Interviewer: An aspartate in a loop of the target sits against an arginine, a tyrosine and a tryptophan of our nanobody. The target is a DUF4440 domain-containing protein from Lysobacter, and numbering runs sequentially along each chain, without an antibody scheme.

The target sequence is: MRRFLTLVAILLVLSGCSRTPPEQALRRTIAQMQTAIEERDASTLADGVAQDFIGPDGMDRKAAQRLAAVVFLQNKQVGVTLGPLDIKLQPGGATVRCTAAMTGGDSALLPTSGEIYDVTMQWRQDGDDWELVSAEWEPKL

The starting nanobody is: QVQLVESGGALVQPGGSLRLSCAASGFTSPINILRWYRQAPGKEREWVAGMMARTGATSYEDSVKGRFTISRDDARNTVYLQMNSLKPEDTAVYYCNVWSDGNYWGQGTQVTVSS

Co-folded model of the target and the binder:
Amino acid sequence: MRRFLTLVAILLVLSGCSRTPPEQALRRTIAQMQTAIEERDASTLADGVAQDFIGPDGMDRKAAQRLAAVVFLQNKQVGVTLGPLDIKLQPGGATVRCTAAMTGGDSALLPTSGEIYDVTMQWRQDGDDWELVSAEWEPKL
Amino acid sequence: QVQLVESGGALVQPGGSLRLSCAASGFTSPINILRWYRQAPGKEREWVAGMMARTGATSYEDSVKGRFTISRDDARNTVYLQMNSLKPEDTAVYYCNVWSDGNYWGQGTQVTVSS
């Protein structure tokens, strides 16, 4: 079946190999960010945030990183559960809305805090990558 | 059609001030984020200031904090950048950027700080 493998290789080259569907790439990036929060990995979390990020009360990227570091210092365990993602694609970007349940404490079995937020995020596509350019979160009460 | 038109760029001496304007028109969707960027010769474009349209909350790049102020006039659909205590390193083309149903850019306005 050498002719089939040769034809497949030619078609892949001709079709432009680095195309991931934008929504799928965004969902993977959001999942990576969720994992980074639960692993308390501030460096990986910061990598997903744009240099021009703006959040609540004018929070910039550095302030968001400092907030994450404080939360990780205060909590040995962090849990994040996202509800369904409502993704609206736009030229060069996307708006994502979801509910997020966040827990913190010294043990995953006995969290000392838990909150539910309505989250709105705006994402910019940069080539095959996505970066977070704004976020707002409000307690769900 | 969406248009962003910057104006107010000029040649000024160090320590001087300028106000840049960005007139926005043609938007049919809500504006979410207002930003200013700049690009110096031979350098990458860099973020300068931002504002969340819904709340008016602002944020600034460290080298301009306390010297630059982003603001807006909703009645005129205009974004401003007040630049005070200008330095030679502020020399750049300044771009208005608006995030709405897409990511929109103006053409830029040249600011030159030199004696």

How do they meet?

Designer: The structures are computed rather than measured, as is every verdict on whether an edit strengthens binding, weakens it or leaves it alone. That aspartate is target Asp52. The binder's Arg35 forms a salt bridge with it, Tyr37 hydrogen-bonds to it, and Trp47 rests against it. In CDR2, binder Met52 covers target Ile54, Gly55 and Glu136, while binder Arg54 pairs with target Glu136 and Glu138. From CDR3, Trp99 lies against target Gly93, Trp123 and Arg124.

Interviewer: The first trial is M52K+A57S, both in CDR2. What happens?

Designer: It is expected to be a weaker binder than the start. Binder Met52 offers a nonpolar surface to target Ile54, and binder Ala57 touches target Asp57. Both replacements are more polar, which may spoil that fit, but the variant has no reliable pose to confirm this.

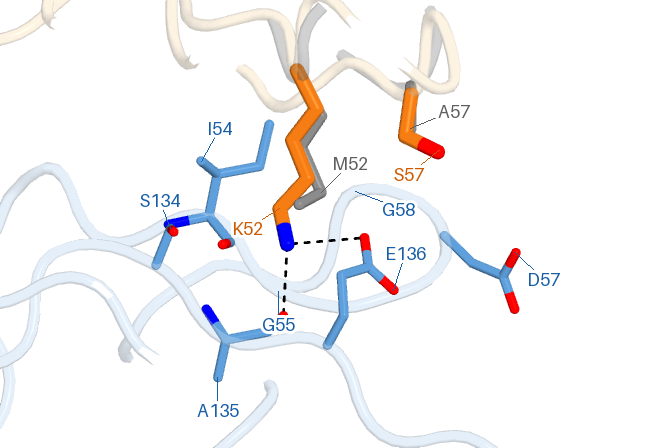
M52K+A57S near target Ile54, Gly55, Asp57 and Glu136, with old side chains gray, new ones orange and target residues blue. Dashes in these pictures mark polar contacts in a single prediction; some don't hold up in repeat predictions, and the text doesn't count them.

Interviewer: What about R35W+D101F, in CDR1 and CDR3?

Designer: A much weaker binder is expected. Tryptophan cannot reproduce Arg35's salt bridge to target Asp52 and is unlikely to keep its hydrogen bonds to the target backbone at Asp52 and Val133. Binder Asp101 only grazes target Gln90 and Pro91, so I suspect the arginine loss, though the new arrangement is uncertain.

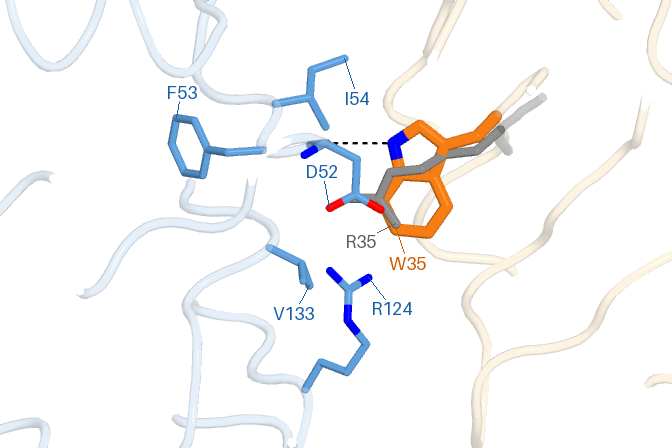
R35W beside target Asp52, Arg124 and Val133.

Interviewer: And M52R alone?

Designer: That is also expected to be a much weaker binder. Arginine might seem a good partner for target Glu136, but the methionine also covers target Ile54 and Gly55. The new side chain cannot be placed reliably; my inference is that burying a charge there is costly.

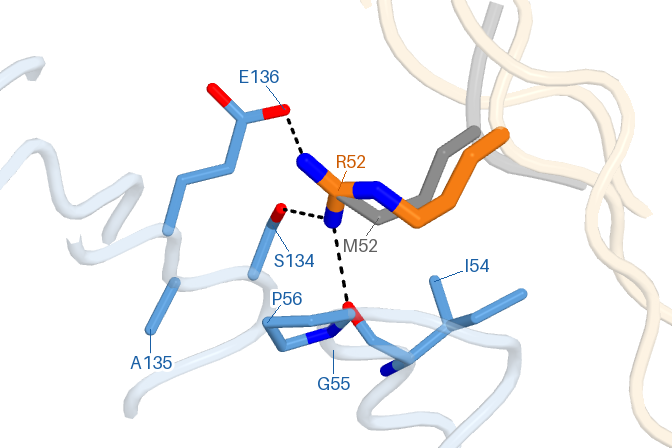
M52R with target Ile54, Gly55 and Glu136.

Interviewer: How does R35N+M52V+T55R+G102I fare?

Designer: We expect a far weaker binder, with no dependable pose. Asparagine lacks the charge and reach that Arg35 offers target Asp52, and valine is shorter than the methionine covering target Ile54. Binder Thr55 and Gly102 scarcely meet the target beforehand. The blame cannot be divided among these edits.

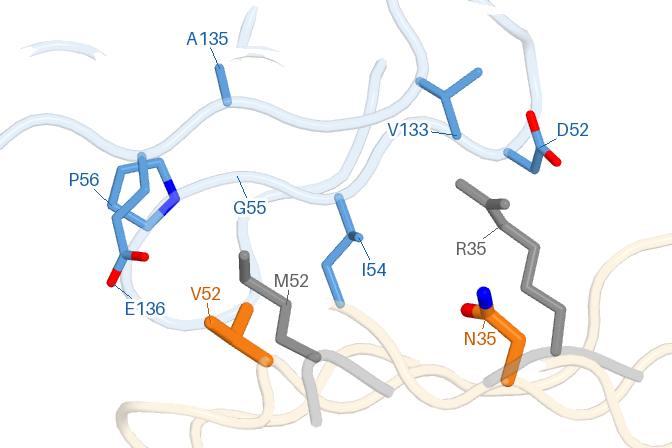
M52V+R35N near target Asp52, Ile54 and Val133.

Interviewer: What of R35N+R54K+S100P+N103V?

Designer: This one is expected to be a weaker binder. It again removes the charge facing target Asp52, while lysine keeps the charge facing target Glu136 and Glu138. Binder Ser100 and Asn103 start with only glancing contacts. Without a trustworthy pose, I cannot explain why the loss is smaller this time.

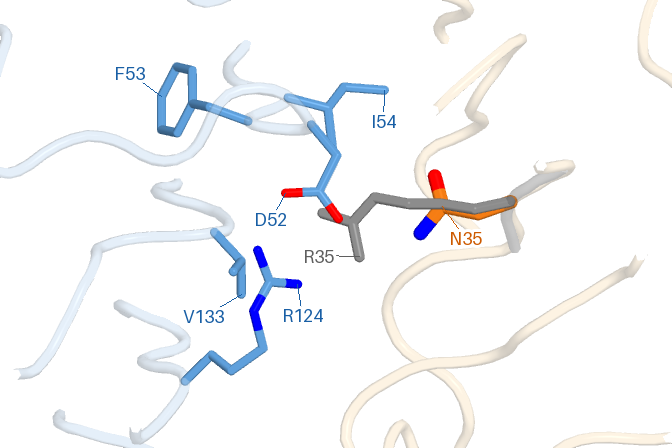
R35N beside target Asp52, Arg124 and Val133.

Interviewer: Does D101R change anything by itself?

Designer: Yes, the expectation is a weaker binder. Binder Asp101 only brushes target Gln90 and Pro91, and the arginine's placement is uncertain, so the contacts do not explain the cost of this charge reversal.

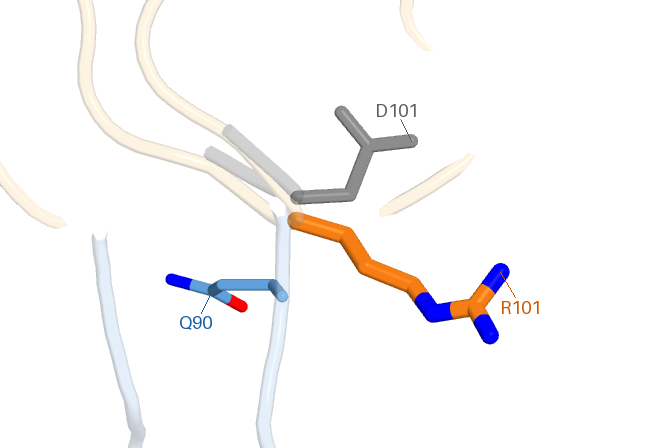
D101R near target Gln90.

Interviewer: And R35E+W99F?

Designer: A far weaker binder is expected. Glutamate would put a negative charge beside target Asp52, and phenylalanine offers less surface than tryptophan to target Gly93, Trp123 and Arg124. Either could hurt, and no clear pose emerges.

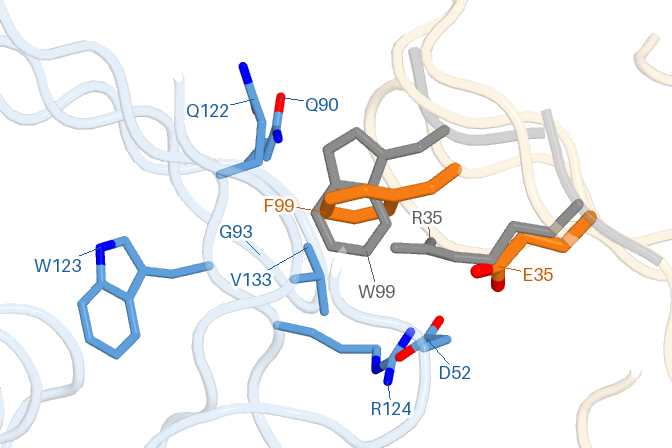
W99F+R35E among target Asp52, Gly93, Trp123 and Arg124.

Interviewer: What does R35N+T58E do?

Designer: It is expected to be a much weaker binder, so the start remains the best design so far. The salt bridge to target Asp52 cannot form, and binder Thr58, which skims target Ile54 and Gly58, becomes an acid near an already acidic loop. The pose is unresolved, but every trial replacing binder Arg35 has lost ground.

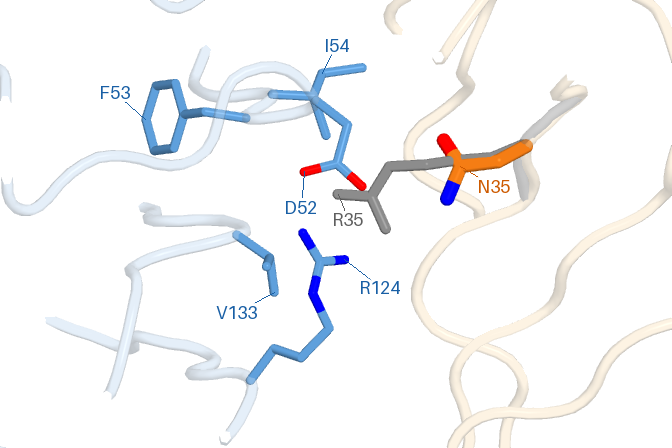
R35N laid onto the earlier design's pose, beside target Asp52 and Val133.

Interviewer: How about S29F+M52F, in CDR1 and CDR2?

Designer: This is expected to be a stronger binder, and both edits carry forward. Binder Phe52 keeps methionine's contacts and adds target Pro56, whose backbone gains a hydrogen bond from binder Thr55. In exchange, binder Arg54 loses target Glu138, and binder Ser59 loses target Gly58. Position 29 makes no steady contact before or after, so the broader nonpolar surface at 52 is the likelier cause, though it is not isolated.

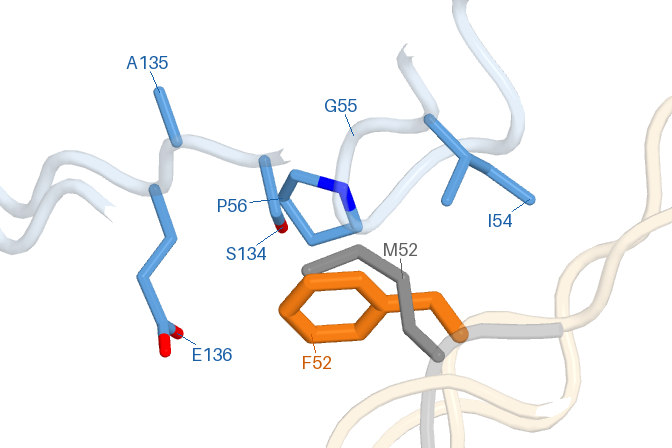
M52F against target Ile54, Gly55, Pro56 and Glu136.

Interviewer: On that design, what does I33T do in CDR1?

Designer: We expect a stronger binder, and it becomes the best design so far. Binder Ile33 touches target Ile54, Val133 and Ser134, whereas threonine keeps only Ile54. However, binder Asn32 gains a hydrogen bond to target Ser134, binder Arg54 regains target Glu138, and binder Arg35 is no longer close to the like charge of target Arg124. The smaller side chain may let its neighbours settle better.

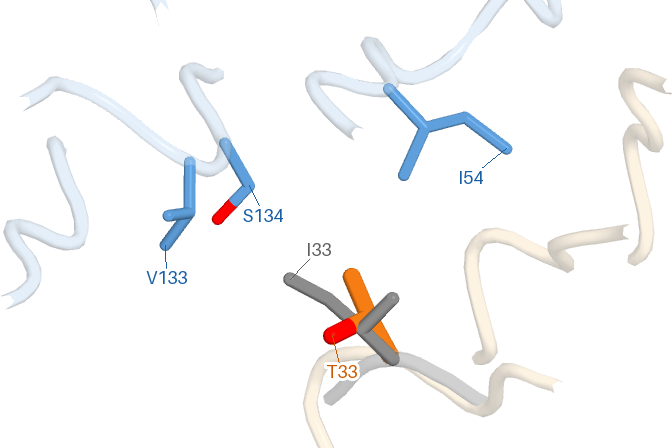
I33T with target Ile54, Val133 and Ser134.

Interviewer: And next door, N32L?

Designer: It is expected to be a comparable binder, and the edit is not kept. Leucine rests against target Gln122 as asparagine does, but cannot hydrogen-bond to target Ser134. The bridge from binder Arg54 to target Glu138 also goes, suggesting that neither link is decisive here.

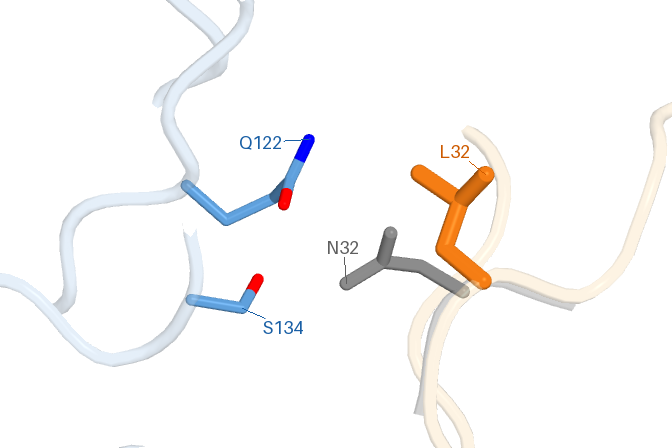
N32L beside target Gln122 and Ser134.

Interviewer: What comes of S59P in CDR2?

Designer: A weaker binder is expected. Proline keeps serine's contact with target Ile54 and adds target Gly58, while binder Arg35 gains contact with Ile54 and binder Thr33 loses it. Those shifts do not clearly explain the result. Proline's rigid ring and missing backbone NH may suit this stretch poorly.

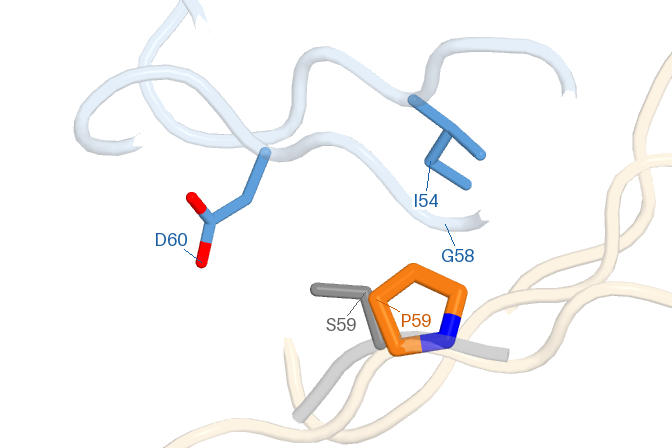
S59P near target Ile54, Gly58 and Asp60.

Interviewer: What about T33I+F52L+S100P+N103V?

Designer: The combination is expected to be a stronger binder, and all of it carries forward. In CDR3, glancing contacts become closer ones: Pro100 lies against target Gln90, and Val103 against target Pro91. Binder Phe29 now reaches Gln90 too. The restored Ile33 touches target Ile54 and Ser134, while binder Leu52 sits on target Ile54 in place of phenylalanine's contacts with Gly55, Pro56 and Glu136. The hydrogen bonds to target Ser134 and Pro56 disappear, so better packing may outweigh them. The same CDR3 edits appear earlier alongside R35N, which may mask their value there.

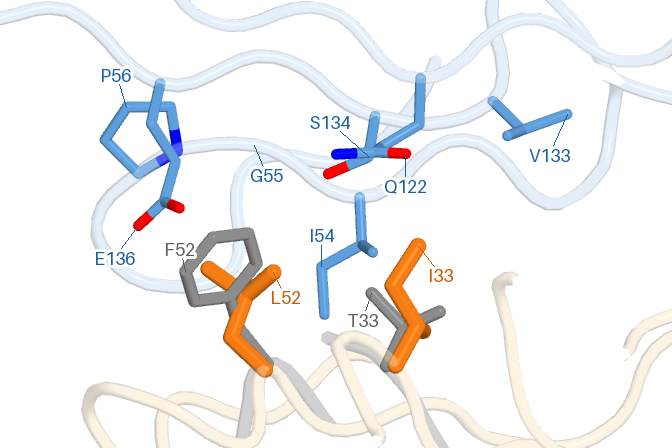
F52L+T33I among target Ile54, Pro56, Ser134 and Glu136.

Interviewer: From there, how does N32L+P100S fare?

Designer: We expect a much weaker binder. Binder Ser100 hardly reaches target Gln90, and Leu32 only skims target Thr95 and Gln122. Binder Phe29, Val103 and Ile33 lose target Gln90, Pro91 and Ile54 respectively, despite some new contacts elsewhere. Since N32L alone is neutral in an earlier design, I suspect the proline helps hold this patch in shape.

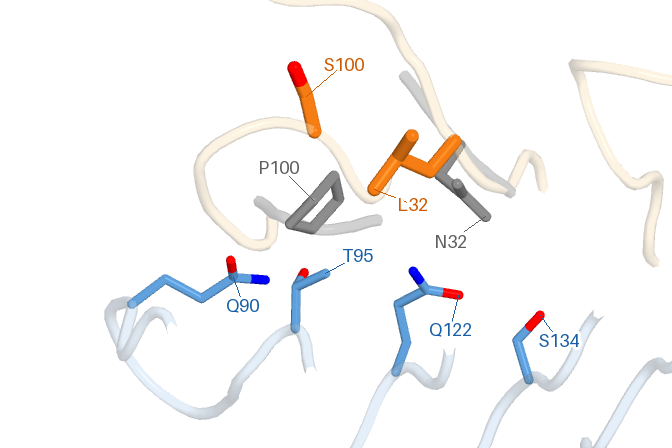
P100S+N32L near target Gln90, Thr95 and Gln122.

Interviewer: And L34I, in CDR1?

Designer: An equally strong binder, roughly, is the expectation, so Leu34 stays. Neither side chain makes steady contact with the target, and the two are alike in size and nonpolar character.

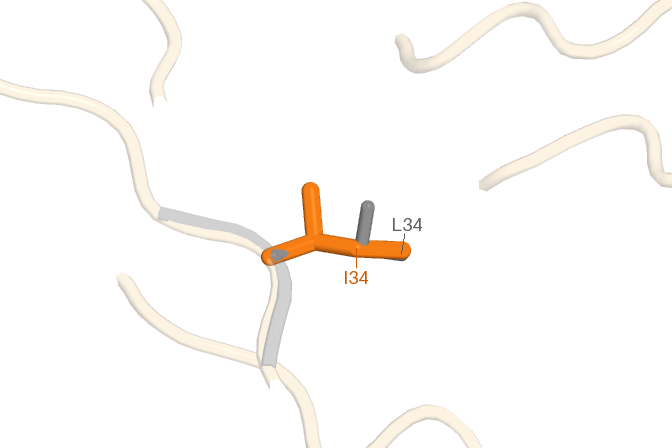
L34I, with no target residue close enough to be drawn.

Interviewer: What happens with N32L+T55S+A57S+P100S?

Designer: It is expected to be a far weaker binder. Binder Ser57 gains hydrogen bonds to the target backbone at Gly55, Asp57 and Gly58, and Ser100 makes a backbone hydrogen bond to target Gln90. Binder positions 32 and 55 keep similar contacts. But binder Phe29, Ile33 and Tyr37 lose their packing against target Gln90, Ile54 and Asp52 respectively. New hydrogen bonds must displace water, so they may not repay that loss.

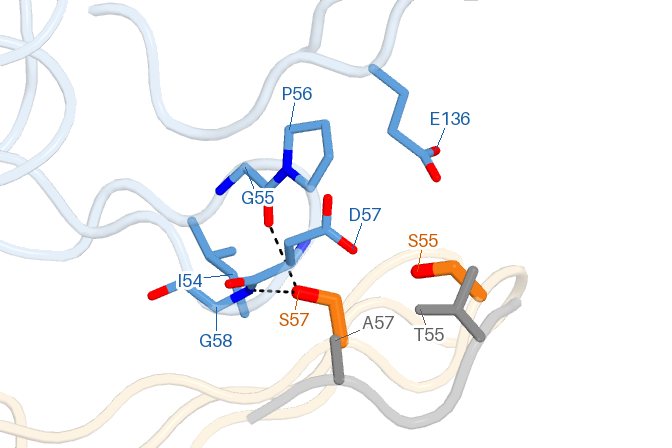
A57S+T55S beside target Gly55, Asp57, Gly58 and Glu136.

Interviewer: And F29D+N32D+S59G+P100A?

Designer: A much weaker binder is expected, with no settled pose. The edits replace binder Phe29 and Pro100 at target Gln90, put a charge beside target Gln122, and remove the serine side chain touching target Ile54 and Gly58. Lost packing and a looser backbone are plausible causes, but cannot be separated.

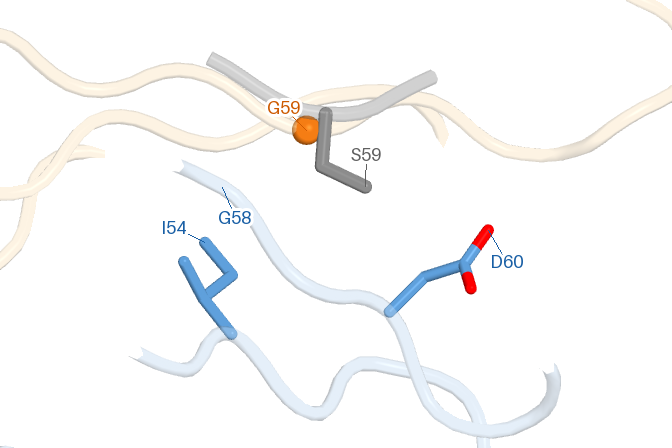
S59G near target Ile54, Gly58 and Asp60.

Interviewer: Which design is best overall?

Designer: The one carrying S29F+M52L+S100P+N103V relative to the start, with position 33 back at isoleucine. It is expected to be a far stronger binder than the starting nanobody, and its interface is predicted with confidence.

Its sequence is: QVQLVESGGALVQPGGSLRLSCAASGFTFPINILRWYRQAPGKEREWVAGMLARTGATSYEDSVKGRFTISRDDARNTVYLQMNSLKPEDTAVYYCNVWPDGVYWGQGTQVTVSS

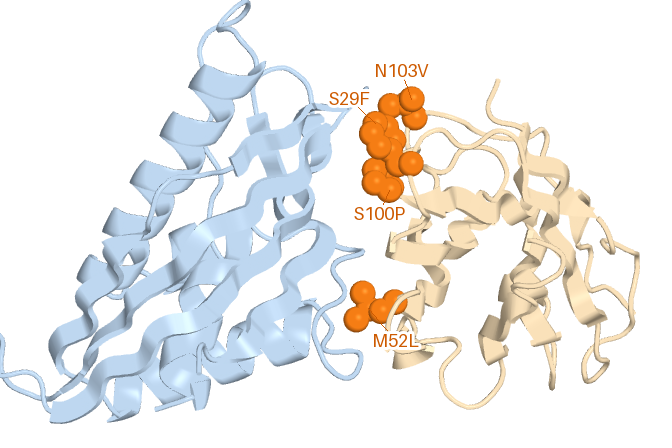
The whole final complex, with the target pale blue, the binder pale orange and side chains that differ from the start as orange spheres.

Interviewer: So what does this target want from a binder?

Designer: The predictions favor keeping binder Arg35 on target Asp52, although that arginine is only ever replaced alongside other edits. Binder Tyr37 and Trp47 flank it, and Trp99 spreads a broad ring over the target strand from Gln122 to Arg124. Complementary charges complete the modelled interface: binder Arg54 with target Glu136 and Glu138, binder Asp62 with target Lys62, and binder Lys65 with target Asp60.

They also favor a sizeable nonpolar side chain, such as leucine or phenylalanine, at binder position 52 by the target's Ile54 loop, with isoleucine or threonine at 33 depending on the surrounding sequence. Binder Phe29, Pro100 and Val103 are favored as a group against target Gln90 and Pro91. They argue against a positive charge at binder position 52, proline at 59, arginine at 101, and giving up close packing for extra hydrogen bonds.